The binder covered a strand face of a cold-shock protein, along with neighbouring loops and a short helical turn. This surface combined exposed phenylalanines with lysines, aspartates and other polar residues.

Target sequence: MANGTVKFFNQDKGFGFITPDDGGQDVFVHVSAVQGSTPLRDGQKVSYDLGQDRKTGKSKAENVRAI

The binder was a 126-residue nanobody (VHH), starting from this sequence: QVQLVESGGGLVQAGGSLRLSCAVSGRLSDILSMGWFRQAPGKEREFVATIYVEGGITLYADSVKGRFTISRDTAKNMVFLQMNSLKIEDTALYYCAVELLNGGSYSSPDDIYDYWGQGTQVTVSS

Backbone model:
Amino acid sequence: MANGTVKFFNQDKGFGFITPDDGGQDVFVHVSAVQGSTPLRDGQKVSYDLGQDRKTGKSKAENVRAI
Amino acid sequence: QVQLVESGGGLVQAGGSLRLSCAVSGRLSDILSMGWFRQAPGKEREFVATIYVEGGITLYADSVKGRFTISRDTAKNMVFLQMNSLKIEDTALYYCAVELLNGGSYSSPDDIYDYWGQGTQVTVSS
């Protein structure tokens, strides 16, 4: 469980990035990982679970909720 | 289908520079990110850098931050890795890789890239 702020979200392509509250690299979010029916907006505060490929170090957000 | 061809590898002295190129062809509309990986003999494949097709987002392994720069040429469907201040430990086979937005690799933390090139060798000498 982590908190962050949506850096941008492209509604047409269905993806964006979250800036983590505790710092670190921006985290990818796909629209399919967003809980609820409300679209994410730039600047939206969110909570999420952090998924990460241990070999690549790339991150993705899961169970993303507006807060 | 996406096909990847790397080039620009070679032999270079420590402290030197090389620029790797990756030509990407095929079905390009689903690409989410393009990246570079490397594998030295007897070691596991290691993440180097990735660039997302939107948002200006780039990611780097800690071992290359400040020395390597990933970039892309959208018009030519190319991705580049500029490698400066090369060290002996940078010696490896360098792979270009592509991640698709809706590829099946999202379900596996060990296999998030859908397509890989054959690699180009970089050898750094003292």

All structures and outcomes below came from computation, and no affinity was measured. Residues were numbered sequentially along each chain, not by an antibody scheme. Each round mutated the current lead, the best design up to that point.

## Round 1: S107T

S107T in CDR3 left predicted binding about level with the starting design, which remained the current lead. Threonine kept the hydroxyl and added a methyl group, but neither design could be placed reliably on the target, so no contacts could be compared.

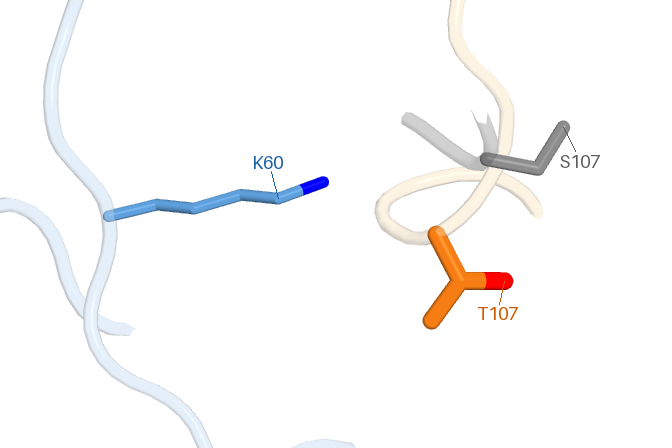
Binder mutation S107T is shown with target K60, with the old side chain in gray, the new one in orange and target residues in blue. Here and below, any dashes link polar atoms that lie close in one sampled model; a bond that most other predictions lack is treated as absent in the text.

## Round 2: L32W+Y52E+N102S

With L32W+Y52E+N102S, predicted binding deteriorated against the current lead. The mutations enlarged a CDR1 side chain, exchanged a CDR2 ring for an acid and shortened a polar CDR3 residue. Both poses were uncertain, leaving the decline unexplained.

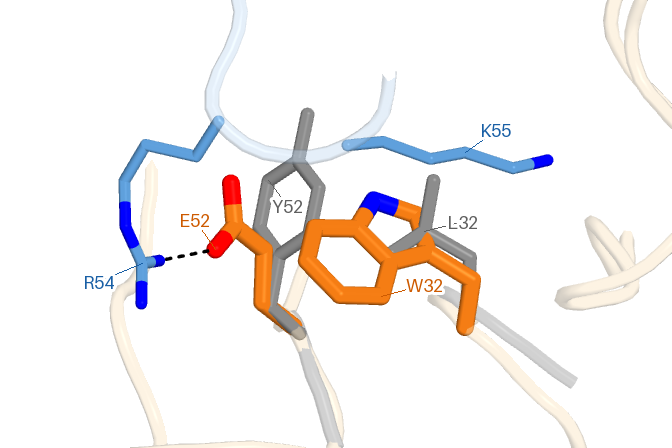
Y52E and L32W are shown with target R54 and K55, with the old binder laid onto the new pose.

## Round 3: S105Y

When S105Y was modelled, it came out roughly level with the current lead and was not kept. A large aromatic side chain at this CDR3 position left the binding mode as unsettled as before.

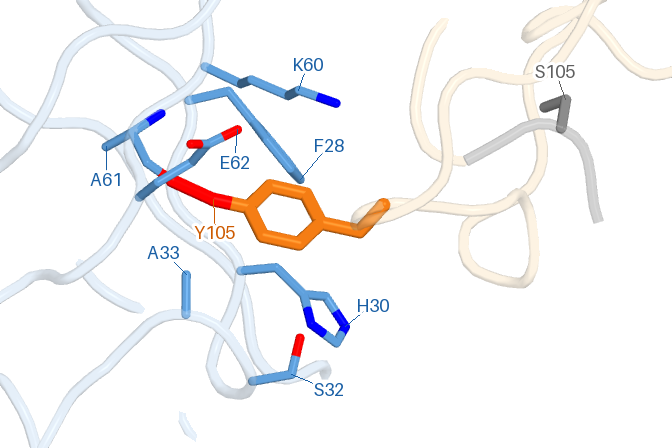
S105Y is shown with target residues including F28, H30, S32 and K60, with the old binder laid onto the new pose.

## Round 4: D111G+Y113I

For D111G+Y113I, predicted binding improved, and the variant became the current lead. A credible pose emerged, in which CDR3 residue G111 made a backbone hydrogen bond to target D53 and binder I113 rested against target T56. Removing an acid near D53 may have relieved repulsion, although neither mutation was tested alone.

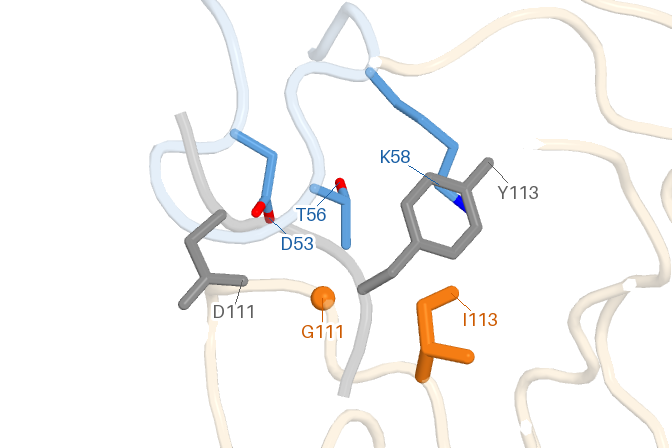
D111G and Y113I are shown with target D53, T56 and K58.

## Round 5: L101R

The computed verdict on L101R was much weaker binding, and it was discarded. In CDR3, L101 had packed against target K13 and F15, whereas the arginine variant had no dependable pose. A positive charge was probably a poor match for a site formed by a lysine and a phenyl ring.

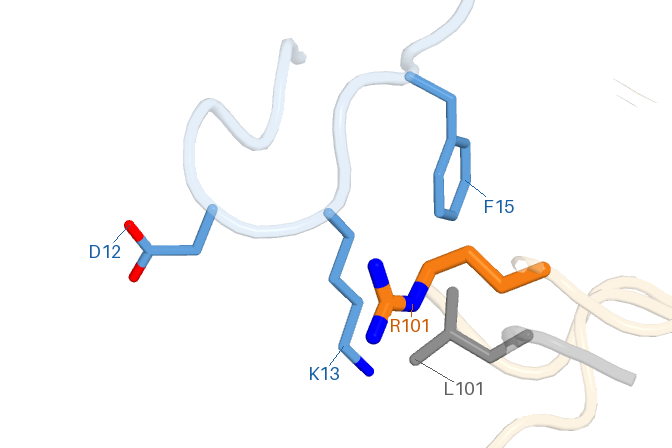
L101R is shown with target D12, K13 and F15.

## Round 6: T58R+G111A

T58R+G111A left predicted binding essentially unchanged, and the current lead stood. Binder residue 58, in CDR2, only grazed target Q25 in either form, and A111 preserved the backbone hydrogen bond to target D53. Binder Y106 gained a backbone hydrogen bond to target H30, while binder T50 and D110 lost their packing against target K58 and K55, respectively. These shifts may have offset one another.

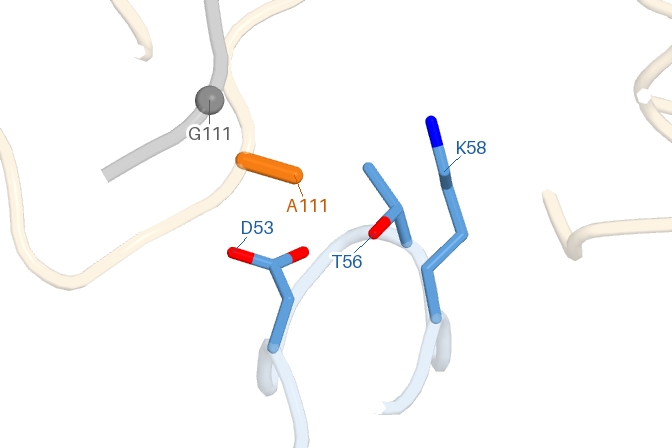
G111A is shown with target D53, T56 and K58.

## Round 7: L101N

With L101N, predicted binding fell below that of the current lead. Asparagine traded the leucine's packing against target K13 and F15 for a hydrogen bond to the K13 backbone. Binder P109 also lost its backbone hydrogen bond to target K60, and binder D110 its packing against target K55. Together with L101R, this suggested that the site needed nonpolar contact more than a polar partner.

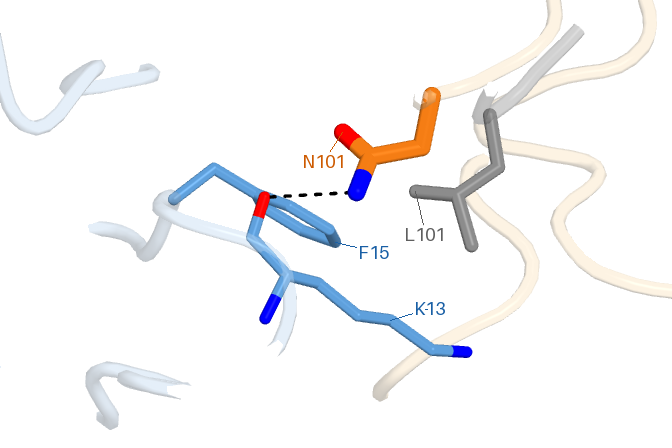
L101N is shown with target K13 and F15.

## Round 8: L32T+Y52R+Y106L

When L32T+Y52R+Y106L was modelled, it came out far behind the current lead and had no reliable pose. Binder L32 had lain against target F15, and binder Y52 had covered target F17 and F28 while hydrogen-bonding to K58. Binder Y106 had only skimmed the target. Poorer coverage of the phenylalanines and a new positive charge near target K58 were plausible but unseparated causes.

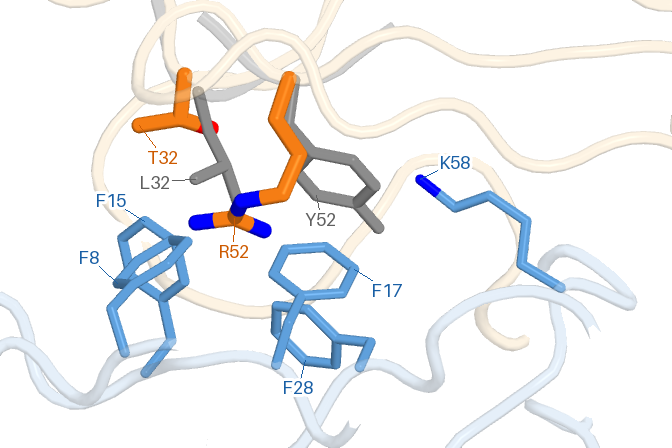
Y52R and L32T are shown with target F8, F15, F17, F28 and K58, with the variant laid onto the earlier design's pose.

## Round 9: I57L

For I57L, predicted binding suffered, and isoleucine was retained. In CDR2, I57 had packed against target F8 and F17, but the leucine variant could not be positioned with confidence. Because the two residues are isomers, the result pointed to side-chain shape rather than hydrophobicity alone.

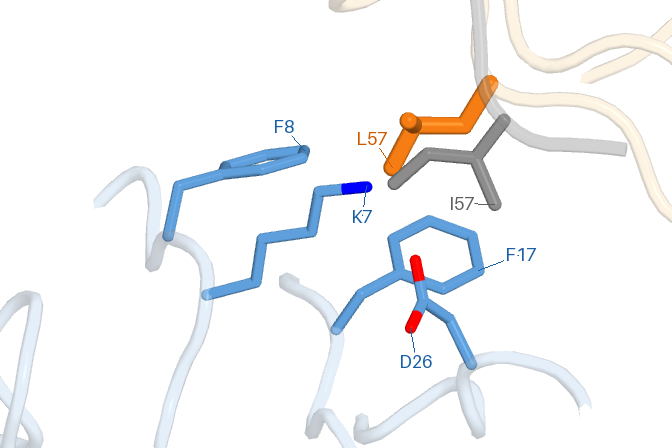
I57L is shown with target K7, F8, F17 and D26.

## Round 10: D114V

The computed verdict on D114V was much stronger binding, and the variant became the current lead. In CDR3, D114 had made no persistent target contact, whereas valine packed against target K55 and T56. It likely suited the lysine's carbon chain and the threonine's methyl group.

Elsewhere, binder L32 gained packing against target F28, and framework F37 against target K58. The backbone hydrogen bond of binder P109 moved from target K60 to S32. The improvement came despite the loss of a salt bridge from binder E54 to target K13 and of packing between binder D110 and target K55.

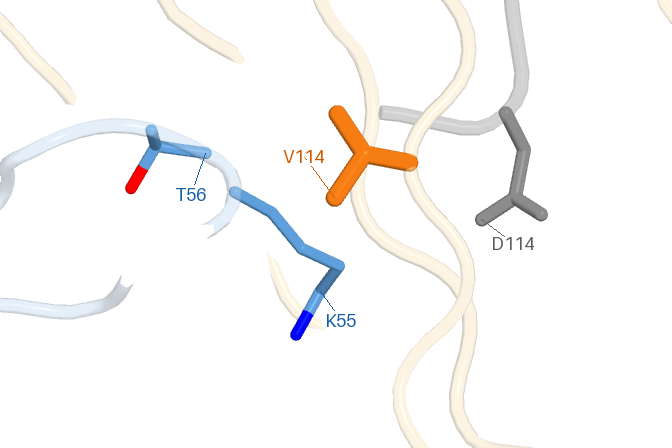
D114V is shown with target K55 and T56.

## Round 11: E99D+P109G+I112L

E99D+P109G+I112L, all in CDR3, sharply worsened predicted binding and was dropped. D99 kept the salt bridge to target K58, but G109 lost the backbone hydrogen bond to target S32, and residue 112 gave up packing against target F28 for a glancing contact with D53. Binder Y52 lost its hydrogen bond to target K58, and binder D110 its polar links to target H30 and K55. New contacts from binder S33 and Y106 evidently did not compensate, and no single mutation could be blamed from this round.

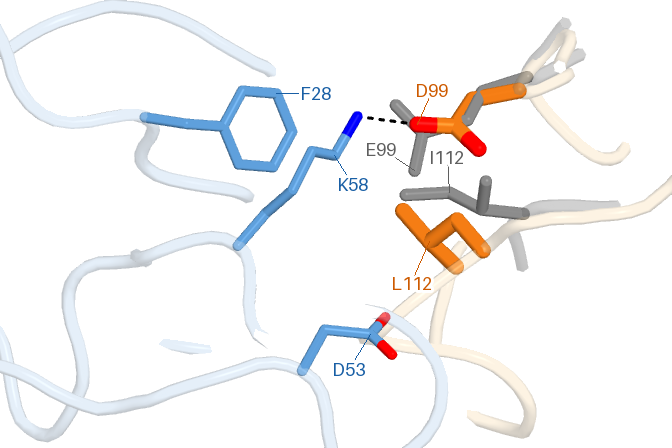
I112L and E99D are shown with target F28, D53 and K58, with the old binder laid onto the new pose.

## Round 12: Y52L+T58G+P109Y

With Y52L+T58G+P109Y, predicted binding dropped far below that of the current lead, and the pose became uncertain. Leucine lacked the ring and hydroxyl with which Y52 could engage target F17, F28 and K58. Binder T58 had been marginal at target Q25, while P109 had made a backbone hydrogen bond to target S32. Adding a glycine and removing a proline may also have loosened the loops.

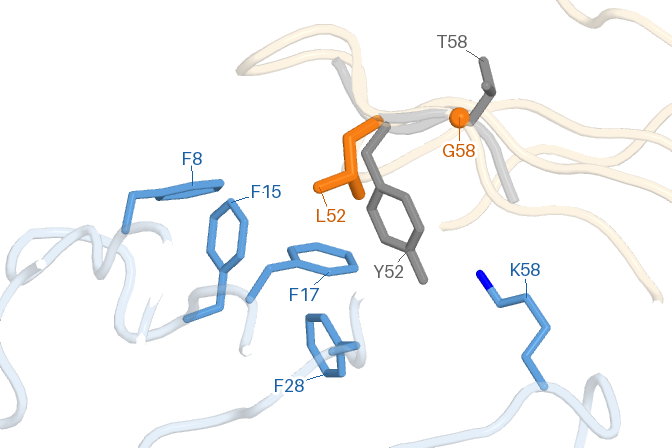
Y52L and T58G are shown with target F8, F15, F17, F28 and K58.

## Round 13: L59F

When L59F was modelled, it came out behind the current lead. The larger CDR2 side chain extended its packing from target Q25 to F17 and D26 as well, and binder T50 and I112 gained contacts with target K58 and H30, respectively. However, backbone hydrogen bonds from binder Y60 to target Q25 and from binder P109 to target S32 disappeared. Accommodating the ring may have shifted the binder at a net cost.

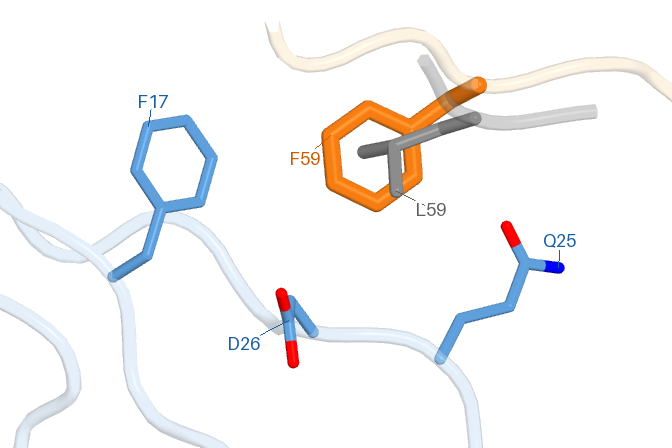
L59F is shown with target F17, Q25 and D26.

## Round 14: I57Y+E99D+L101F

For I57Y+E99D+L101F, predicted binding suffered heavily, and the set was rejected. No trustworthy pose remained. The original residues had engaged target F8 and F17 (I57), K58 (E99), and K13 and F15 (L101). The sensitivity seen with I57L made the bulky tyrosine a suspect, though its effect was not isolated.

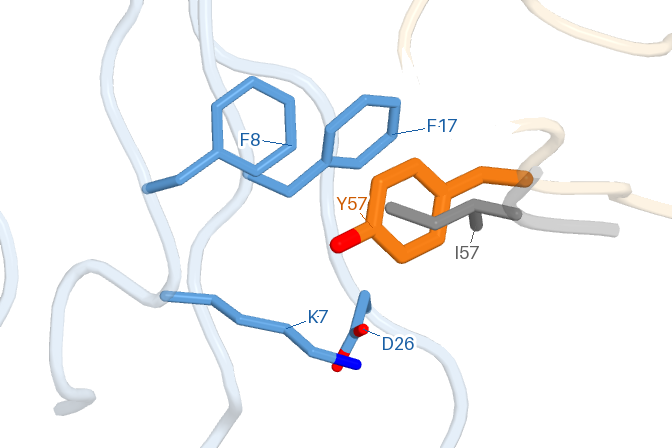
I57Y is shown with target K7, F8, F17 and D26.

## Round 15: I57T

The computed verdict on I57T was weaker binding, so the current lead stood. Threonine stayed against target F17 but no longer packed against F8. It shares isoleucine's beta branch but is smaller and more polar, so the position appeared to need both the shape and the nonpolar reach of isoleucine.

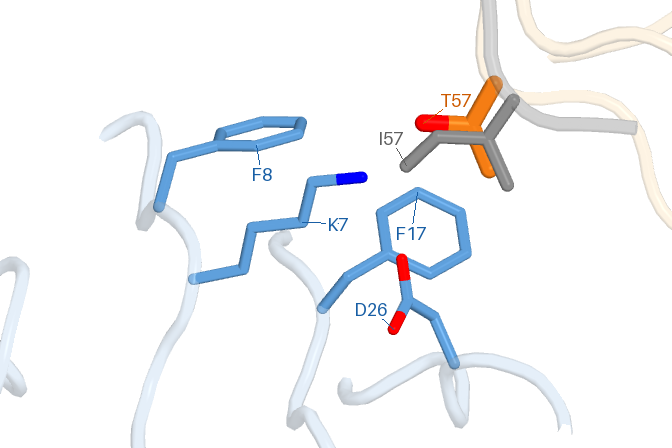
I57T is shown with target K7, F8, F17 and D26.

## Round 16: I112L

I112L alone greatly worsened predicted binding and was not kept. Packing against target F28 gave way to a backbone hydrogen bond to target K55. Binder P109 lost its backbone hydrogen bond to target S32, and binder W116 its packing against target T56. Moving the side-chain branch may have reseated CDR3, and could have accounted for much of the decline in round 11.

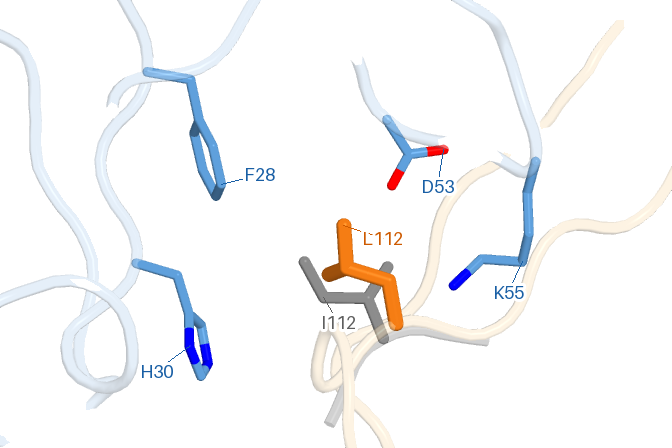
I112L is shown with target F28, H30, D53 and K55.

## Round 17: L100A+L101F+S105D

With L100A+L101F+S105D, predicted binding improved, and the variant became the current lead. F101 packed against target K13 and F15 as leucine had, while binder positions 100 and 105 had no lasting target contact before or after. Binder Y106 gained a backbone hydrogen bond to target H30, and binder P109 switched from hydrogen bonding to packing at target S32. Binder D110 lost its backbone hydrogen bond to target H30 but also its proximity to the like-charged target D53. An aromatic partner for F15 or reduced repulsion may have helped, but the credit belonged to the set.

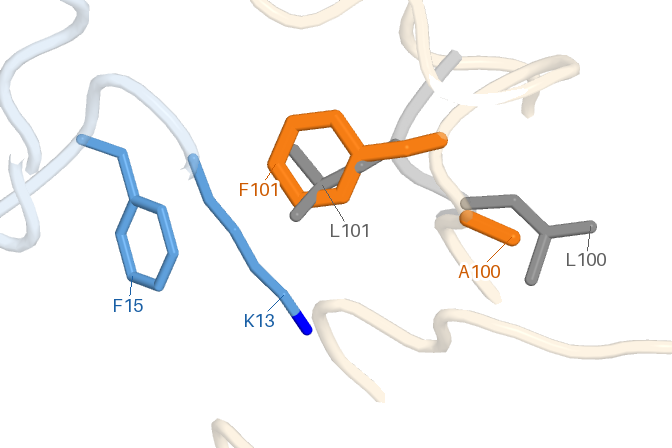
L101F and L100A are shown with target K13 and F15.

## Round 18: T50E+Y106W+D110Y

When T50E+Y106W+D110Y was modelled, it came out far behind the current lead. E50 turned a marginal contact with target K58 into packing and a salt bridge, W106 added target F15 to the tyrosine's contacts, and Y110 lost a faint contact with target K55. Binder I57 and K65 also gained packing. However, the salt bridge from binder D30 to target K13, the hydrogen bond from binder Y52 to target K58 and the packing of binder V114 against target K55 were lost. The new interactions may have displaced more valuable ones.

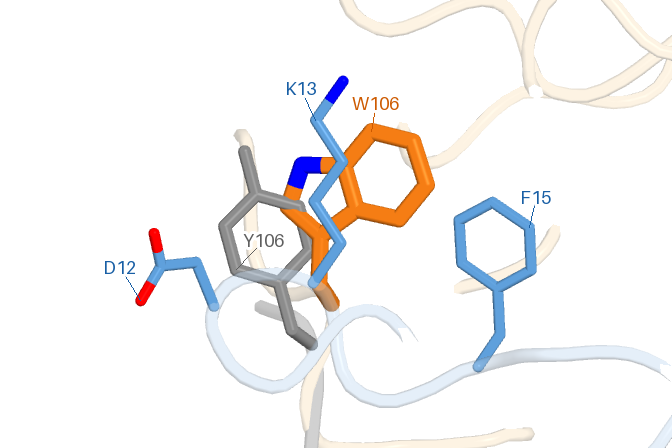
Y106W is shown with target D12, K13 and F15.

## The final design and what the target wanted

The best design came from round 17 and carried L100A+L101F+S105D+D111G+Y113I+D114V. Its interface was modelled with confidence, and its predicted binding was far better than that of the starting design.

Final sequence: QVQLVESGGGLVQAGGSLRLSCAVSGRLSDILSMGWFRQAPGKEREFVATIYVEGGITLYADSVKGRFTISRDTAKNMVFLQMNSLKIEDTALYYCAVEAFNGGDYSSPDGIIVYWGQGTQVTVSS

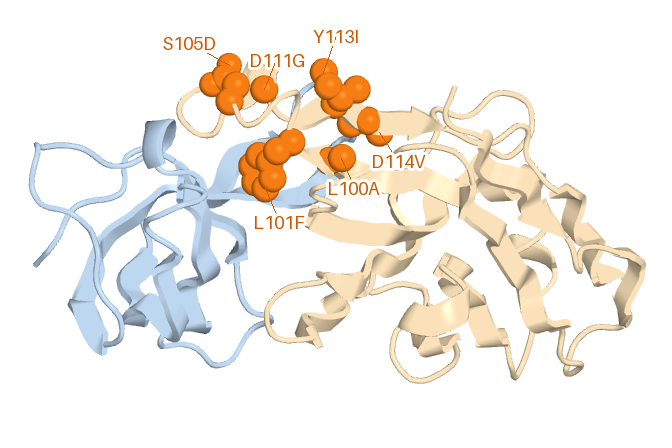
The whole final complex is shown with the target in pale blue, the binder in pale orange and the side chains that differ from the start as orange spheres.

The predictions favored well-fitted nonpolar and aromatic cover over the target's phenylalanines. Binder L32 lay against target F15 and F28, Y52 against F17 and F28, I57 against F8 and F17, and F101 against F15 and K13. Isoleucine was the preferred residue at binder positions 57 and 112, although in the final model I112 made a backbone hydrogen bond to target K55, so F28 packing could not fully explain that preference. The clearest gain from a single mutation came from a small hydrophobic residue at binder position 114, against target K55 and T56.

Around this core, the favored design paired binder D30 and E99 with target K13 and K58, respectively. Target K58 was also hydrogen-bonded by binder Y52 and flanked by framework F37 and F47. Binder E54 hydrogen-bonded to target N10, and binder Y60 and Y106 made backbone hydrogen bonds to target Q25 and H30.

The predictions disfavored arginine or asparagine at binder position 101, leucine at 57 or 112, threonine at 57 and phenylalanine at 59. Every set that replaced Y52 also fell behind, though that position was never mutated alone. Added contacts did not by themselves improve predicted binding, and even conservative exchanges could be costly where a side chain already fitted the target.